# Minibinder designs against a tick AMP-binding enzyme C-terminal domain

The target was an AMP-binding enzyme C-terminal domain-containing protein from Ixodidae.

Target sequence: MDNQVVPAEVEEILQQHPDVLQAAVVGIPHAEYGEAARAFVVLKEGVPLTTEAQVESKKRQLMEYMESLVSTPKQLHGGVEFVAAIPQTDTAKHNRRQLREAYLQKTDPESVLKETE

Starting binder: GPEDLEGLPKLSPEEKRELREVIERAYEAIVEEGSEPKMALFAPGPVLAYAARLVHILVGRMGMKQQRVMEIFAEAETPEELREAFLEILRRQ

In silico complex, binder last:
Amino acid sequence: MDNQVVPAEVEEILQQHPDVLQAAVVGIPHAEYGEAARAFVVLKEGVPLTTEAQVESKKRQLMEYMESLVSTPKQLHGGVEFVAAIPQTDTAKHNRRQLREAYLQKTDPESVLKETE
Amino acid sequence: GPEDLEGLPKLSPEEKRELREVIERAYEAIVEEGSEPKMALFAPGPVLAYAARLVHILVGRMGMKQQRVMEIFAEAETPEELREAFLEILRRQ
């Protein structure tokens, strides 16, 4: 299942979206798919994210964007999370390990299950 | 160090005032939400909005390396320390 998610391909497609400045994709555990892609997205300046409704609407928009462009295994079944910046490795690549670890540290088991909605 | 800012464009007086205001708003959001500086870049809600705006100015307008900005967030132990670190950057402009 891990071999069907290619983070760089999903990231590249996401970054083509007009509101997206940067995207990093990591695999997270998923009940149906074993492992699912979760996107950490930095939006461009000026995209409204001040209300919970705006956040959820933009997450849905990005998930639907991917659904229209890629096959089911490459879709964002692990959800979308917005961040202010994406950490990088010494070679200027996305530090997906750090993102995954930060996500798991702040997510309790019940919260993770609910994010599959 | 000083090489991190060498060759970067200087801000106008108006841009410096804008950056100071954004630093203060990010600080206020972090304090109000009770967020830790090291987690502010990944926080939801109002902290996200103001931290993203701060990063945009520092990286997108000033050309600072993103990793350097992220290190400032990670090294600060209190919101006040974070605020002072960014005010120091502003002062060097």

Every structure and outcome here came from computational prediction, and none was measured in an assay.

## The target strand around A84 and its neighbouring helix

Design 1 made the binder edits L41I, L48Y and Q66D, and its predicted affinity came out far behind the starting sequence. The complex could not be modelled reliably. In the parent, binder L41 had hydrogen-bonded backbone to backbone with target A84, L48 had rested on target F82, V83 and A84, and Q66 had bonded to the backbone of target I86. Any of these could have been disturbed.

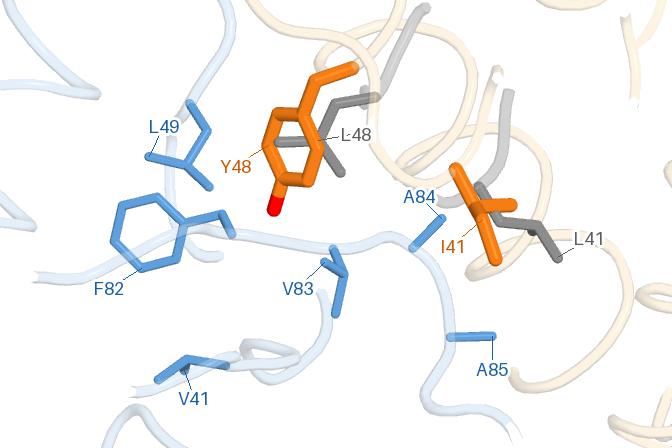
L48Y and L41I near target F82, V83, A84 and A85, with old side chains gray, new ones orange and target residues blue. In every panel, a dashed line is a polar contact in that particular model; the text follows the consensus of the predictions, so the two can differ.

Design 2, with S35V, L41V and F42Y, was predicted to bind better and became the parent sequence. Binder F42 had lain against target V83 and P87. The tyrosine kept P87 and reached L99 and A102 on the target helix, while its backbone hydrogen-bonded to target K106. V41 preserved the contacts with target A84, position 35 stayed off the interface, and binder M70 lost target I86. The ring's wider reach was a plausible source of the gain, though it was not tested alone.

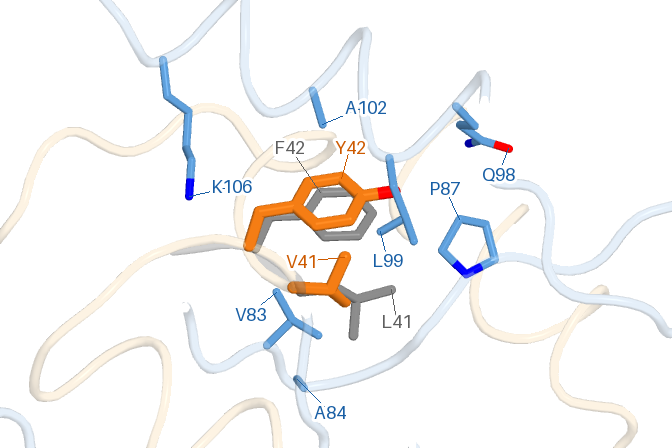
F42Y and L41V with target A84, P87, L99, A102 and K106.

## Outside the contact surface

Given P9K, R25K and P44E, design 3 was expected to bind better, and all three edits were carried forward. None of these positions touched the target consistently before or after, so the contacts did not explain the gain.

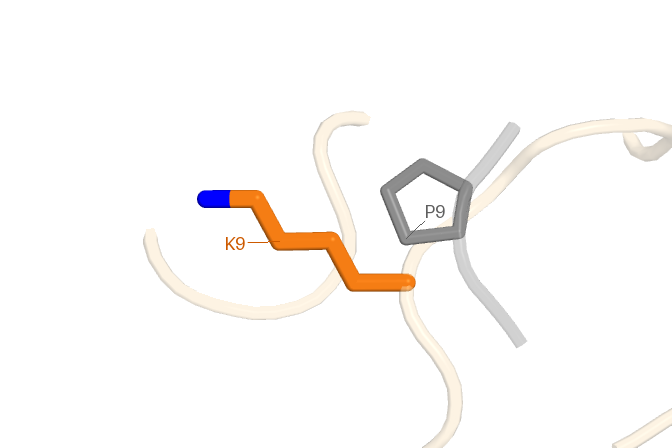
P9K, with no target residue close enough to draw.

## Binder helices 3 and 4 and the preceding loop

Design 4 combined E36L, L48I and Q67A, and fell far behind the parent in predicted affinity. I48 still met target F82, V83 and A84, but the faint contacts of binder 36 with target Q105 and binder 67 with target Q88 disappeared. Binder M39 also lost target Q105, and Y42 lost target P87. Isoleucine branches closer to the backbone than leucine and may have shifted how the binder sat.

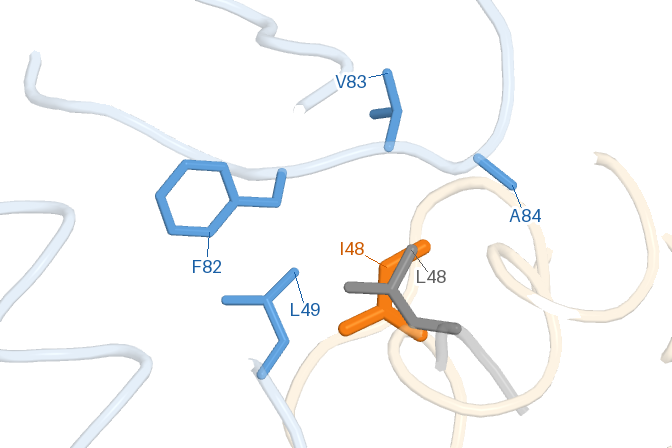
L48I against target F82, V83 and A84.

In design 5, L48W and A52N made the modelled binding much weaker. The tryptophan kept target F82 and V83 but traded A84 for target L49, while N52 stayed on A84. New hydrogen bonds, from binder H56 to the backbone of target L43 and from binder Q66 to target Q22, did not compensate. The large ring may have displaced helix 3, or the polar asparagine may have suited the alanine surface poorly.

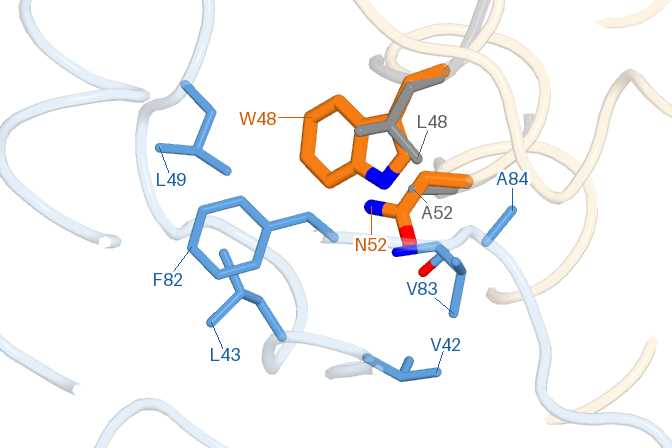
L48W and A52N with target L43, L49, F82, V83 and A84.

With V41L and Q66K, design 6 was likely to bind far worse. L41, a return to the starting residue, kept the contacts with target A84. K66 gave up target A85 and the hydrogen bond to the I86 backbone, bonding to target Q22 and lying against Q88 instead. Binder M39 lost target K106. The contacts pointed more toward position 66, where lysine could not reproduce the amide's fit, although the reversion may have contributed.

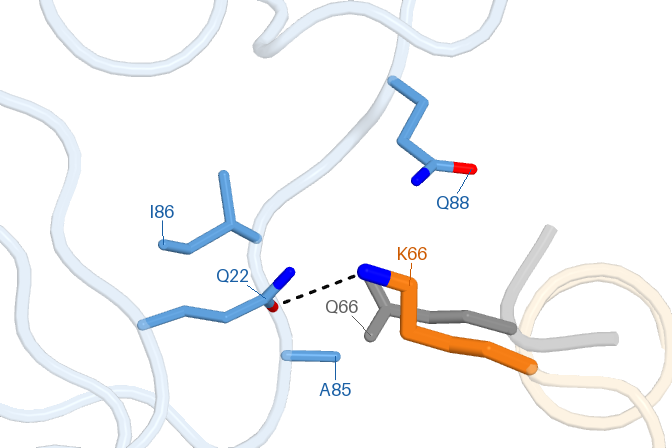
Q66K with target Q22, A85, I86 and Q88.

Design 7 carried L48W, A51L and H56Y, and its computed affinity was far below the parent's. No dependable binding arrangement emerged. Binder L48 had covered target F82 to A84, A51 had grazed A84, and H56 had hydrogen-bonded to target E45. Each replacement was larger, which suggested crowding along this face of helix 3.

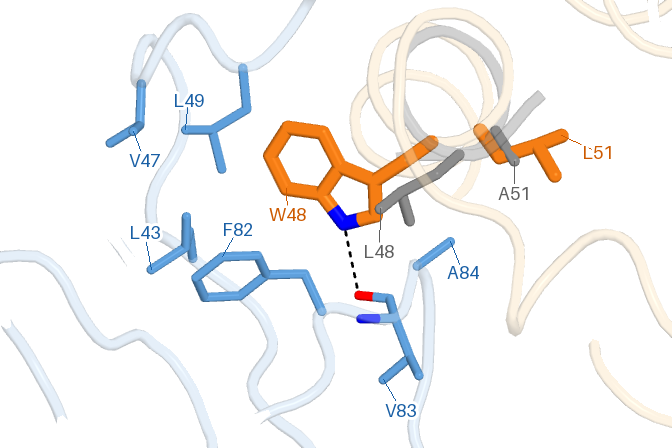
L48W and A51L near target L49, F82, V83 and A84.

The prediction for design 8 was that Y42T, A49K and M70E weakened binding. T42 touched target V83 and P87 but no longer reached the target helix, and binder M39 lost Q105 and K106 there. E70 exchanged target A85 for a hydrogen bond to the Q88 backbone, and K49 lost a marginal contact with target L49. Binder V41 stopped leaning on target A84 and gained a backbone bond to A85, while binder E44 came near the like-charged target E81. The retreat from the helix was consistent with a need for a large ring at 42.

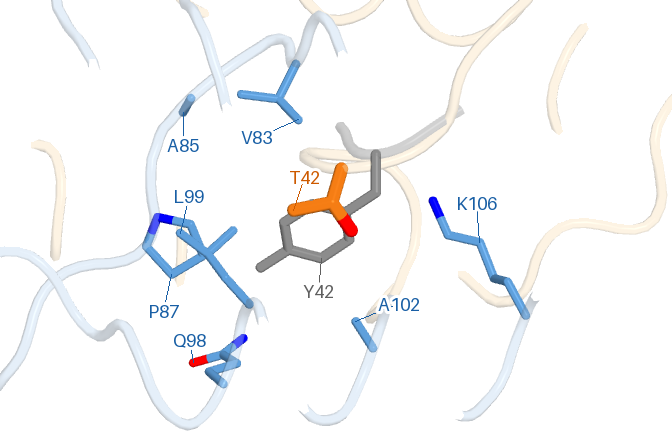
Y42T with target V83, P87, L99, A102 and K106.

Given H56A, Q66P and Q67E, design 9 was expected to bind far more weakly. A56 still touched target E45 but could not hydrogen-bond to it. P66 lost target A85 and I86, and E67 only brushed target Q88, as the glutamine had. Binder M39 slipped off target A102 and Q105, and L48 off A84. Beyond removing the amide, proline may have distorted helix 4.

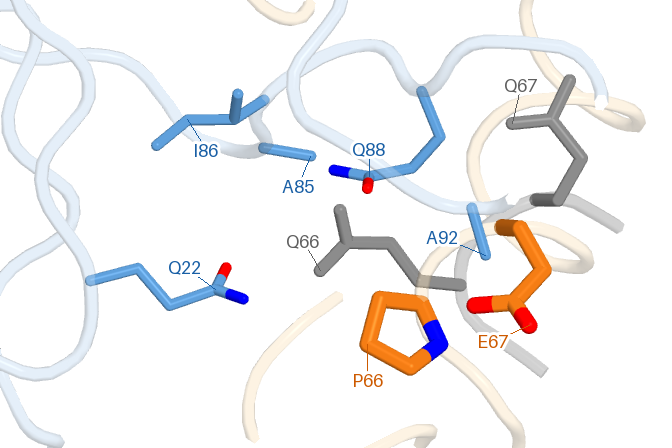
Q66P and Q67E near target Q22, A85, I86 and Q88.

Design 10, with E36L and A52L, came out about even in predicted affinity, and the parent was retained. L52 rested on target A84 as the alanine had, so position 52 appeared to have room for a larger nonpolar group. Binder positions 36 and 39 both lost target Q105 at no evident net cost. That shifted suspicion for design 4 toward L48I or Q67A.

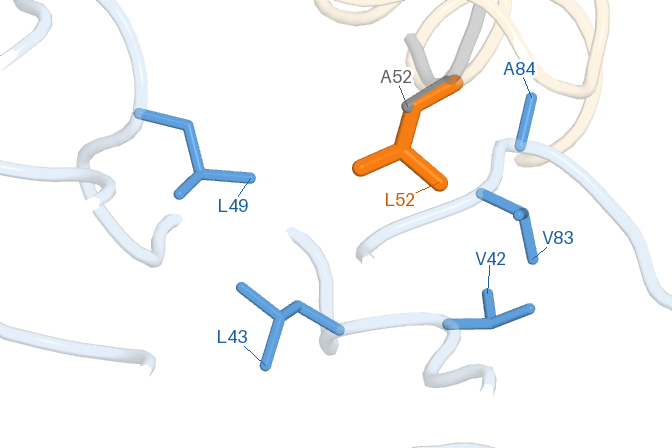
A52L near target L43, L49, V83 and A84.

In design 11, M39Q, A43H and L48K sharply reduced the predicted binding. The binder could not be placed with confidence. Its M39 had lain along target A102, Q105 and K106, and its A43 had just reached target F82. Lysine at 48 would have brought a charge onto the nonpolar F82 to A84 patch, a probable penalty, though the other edits also altered contacting residues.

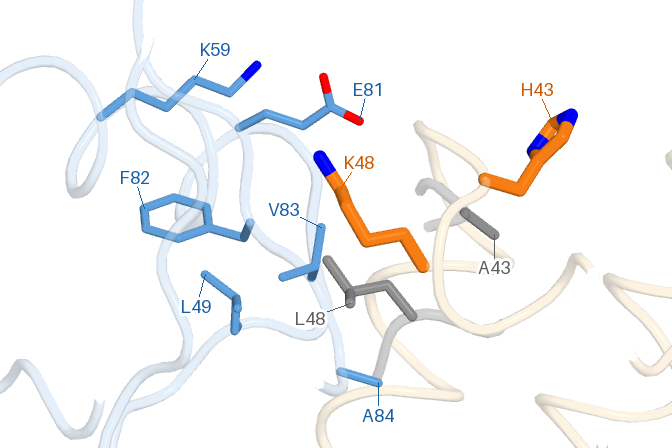
L48K and A43H near target E81, F82, V83 and A84.

With Y42E, L48F and Q66L, design 12 was likely to bind much worse. Its modelled placement was too uncertain to read contacts from. Chemically, glutamate replaced the ring that had covered target P87, L99 and A102, phenylalanine added bulk against target F82 to A84, and leucine had no side-chain donor for the target I86 backbone.

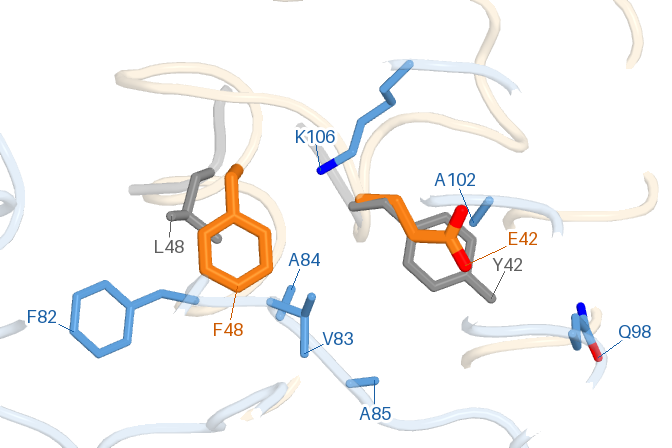
Y42E and L48F, laid onto the parent's pose, near target F82, V83, A84, A102 and K106.

Design 13 paired A49D with V55I, and its predicted affinity trailed the parent's. Binder V55 had skimmed target A84 and A85, and I55 settled more firmly on A84. D49 lost the slight contact with target L49. These small shifts did not explain the decline, although both designs with a charge at binder 49 had now fared worse.

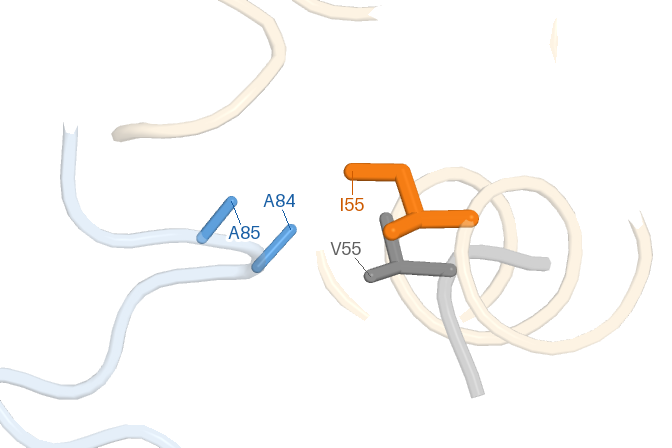
V55I beside target A84 and A85.

In design 14, V41K and A51L made the computed binding far weaker. No trustworthy complex resulted. Both binder positions had faced target A84, V41 closely and A51 marginally. Lysine could in principle have kept the backbone hydrogen bond, so its charge beside a nonpolar surface, or the bulk of L51, seemed a likelier cause.

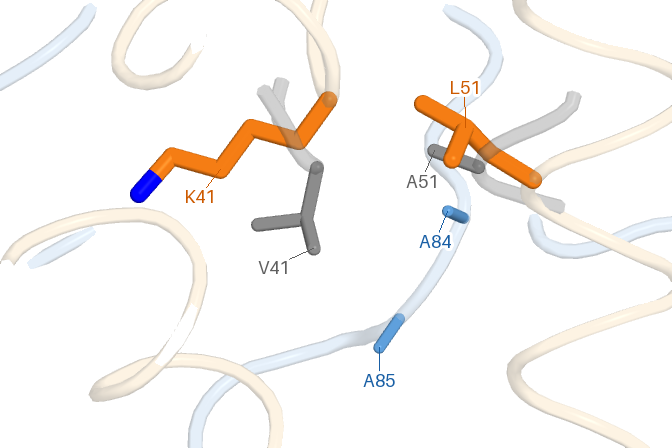
V41K and A51L near target A84 and A85.

## Helix 3 and target E45

Given A26L and R61H, design 15 was expected to bind better, and it became the parent sequence. Binder R61 had formed a salt bridge with target E45, and H61 made a hydrogen bond to it instead. Position 26 had no consistent target contact either way. The salt bridge at 61 therefore seemed dispensable, but the contacts did not reveal why the design improved.

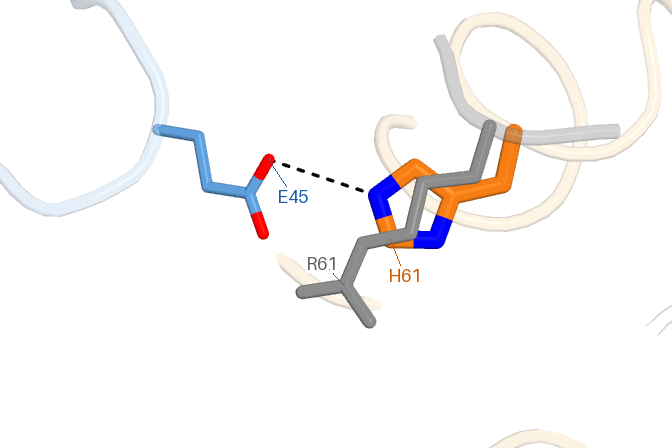
R61H beside target E45.

Design 16 carried M39F, L48V and R53Y, and its predicted affinity came out far behind the new parent. The model found no convincing way to dock it. In the parent, binder R53 had formed a salt bridge with target E45, which tyrosine could not supply. Valine offered less reach toward target F82 to A84, and phenylalanine replaced a flexible methionine against the target helix. Their effects could not be separated.

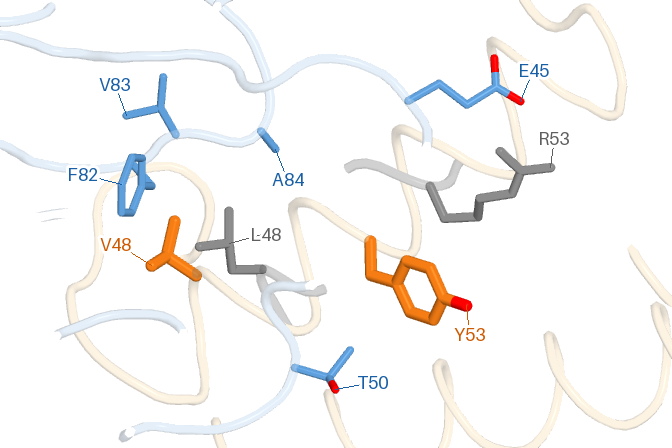
L48V and R53Y near target E45, F82, V83 and A84.

In design 17, E36D, A51V and R53Q made the modelled binding much worse. The complex again remained uncertain. Binder E36 had only grazed target Q105, and its replacement had been tolerated in design 10. Losing the charge of R53 opposite target E45, or enlarging A51 beside target A84, was the more plausible cause.

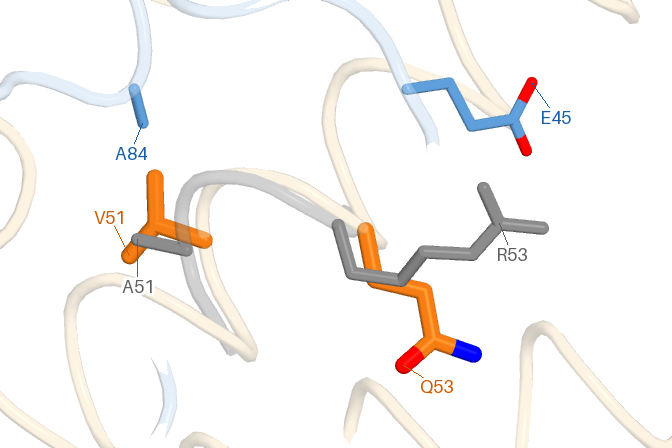
A51V and R53Q near target E45 and A84.

## The assembled interface

Design 15 was the best overall, with a confidently modelled interface and far better predicted binding than the start. It carried P9K, R25K, A26L, S35V, L41V, F42Y, P44E and R61H.

Final binder: GPEDLEGLKKLSPEEKRELREVIEKLYEAIVEEGVEPKMAVYAEGPVLAYAARLVHILVGHMGMKQQRVMEIFAEAETPEELREAFLEILRRQ

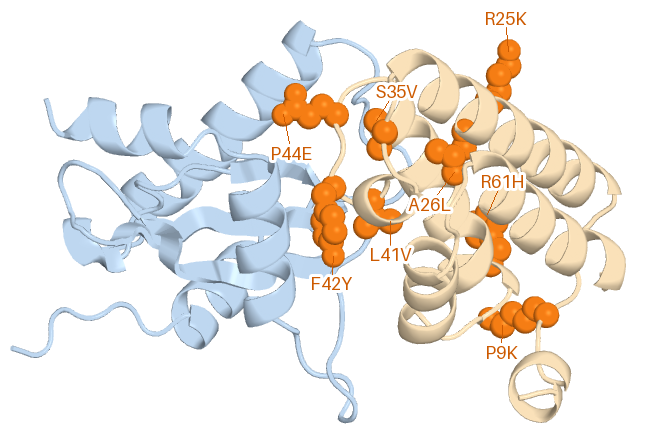
The whole final complex, with the target pale blue, the binder pale orange and side chains that differ from the start as orange spheres.

Because edits always came in groups, preferences at single positions remained inferences. The predictions favored a nonpolar cover over target F82 to A84, centred on leucine at binder 48. Every design that replaced it fared far worse, whether the substitute was aromatic, charged or differently branched. Beside it, they favored valine at 41 with its backbone bonded to target A84, and alanine at 51, where larger residues always accompanied large losses. Position 52 accepted alanine or leucine.

Toward the target helix, the predictions favored tyrosine at binder 42, spanning target P87, L99 and A102, with a flexible methionine at 39 along A102, Q105 and K106. On the target's A85 to P87 loop, they favored methionine at binder 70 and glutamine at 66, whose amide bonded to the I86 backbone and to Q22. Designs with aspartate, lysine, proline or leucine at 66 all fell far behind.

Around target E45, the favored arrangement was a positive charge at binder 53 and histidines at 56 and 61. The changes to avoid, on these predictions, were replacing binder L48 or Q66, enlarging A51, removing the ring at 42 or the charge at 53, and placing charges at 41 or 49.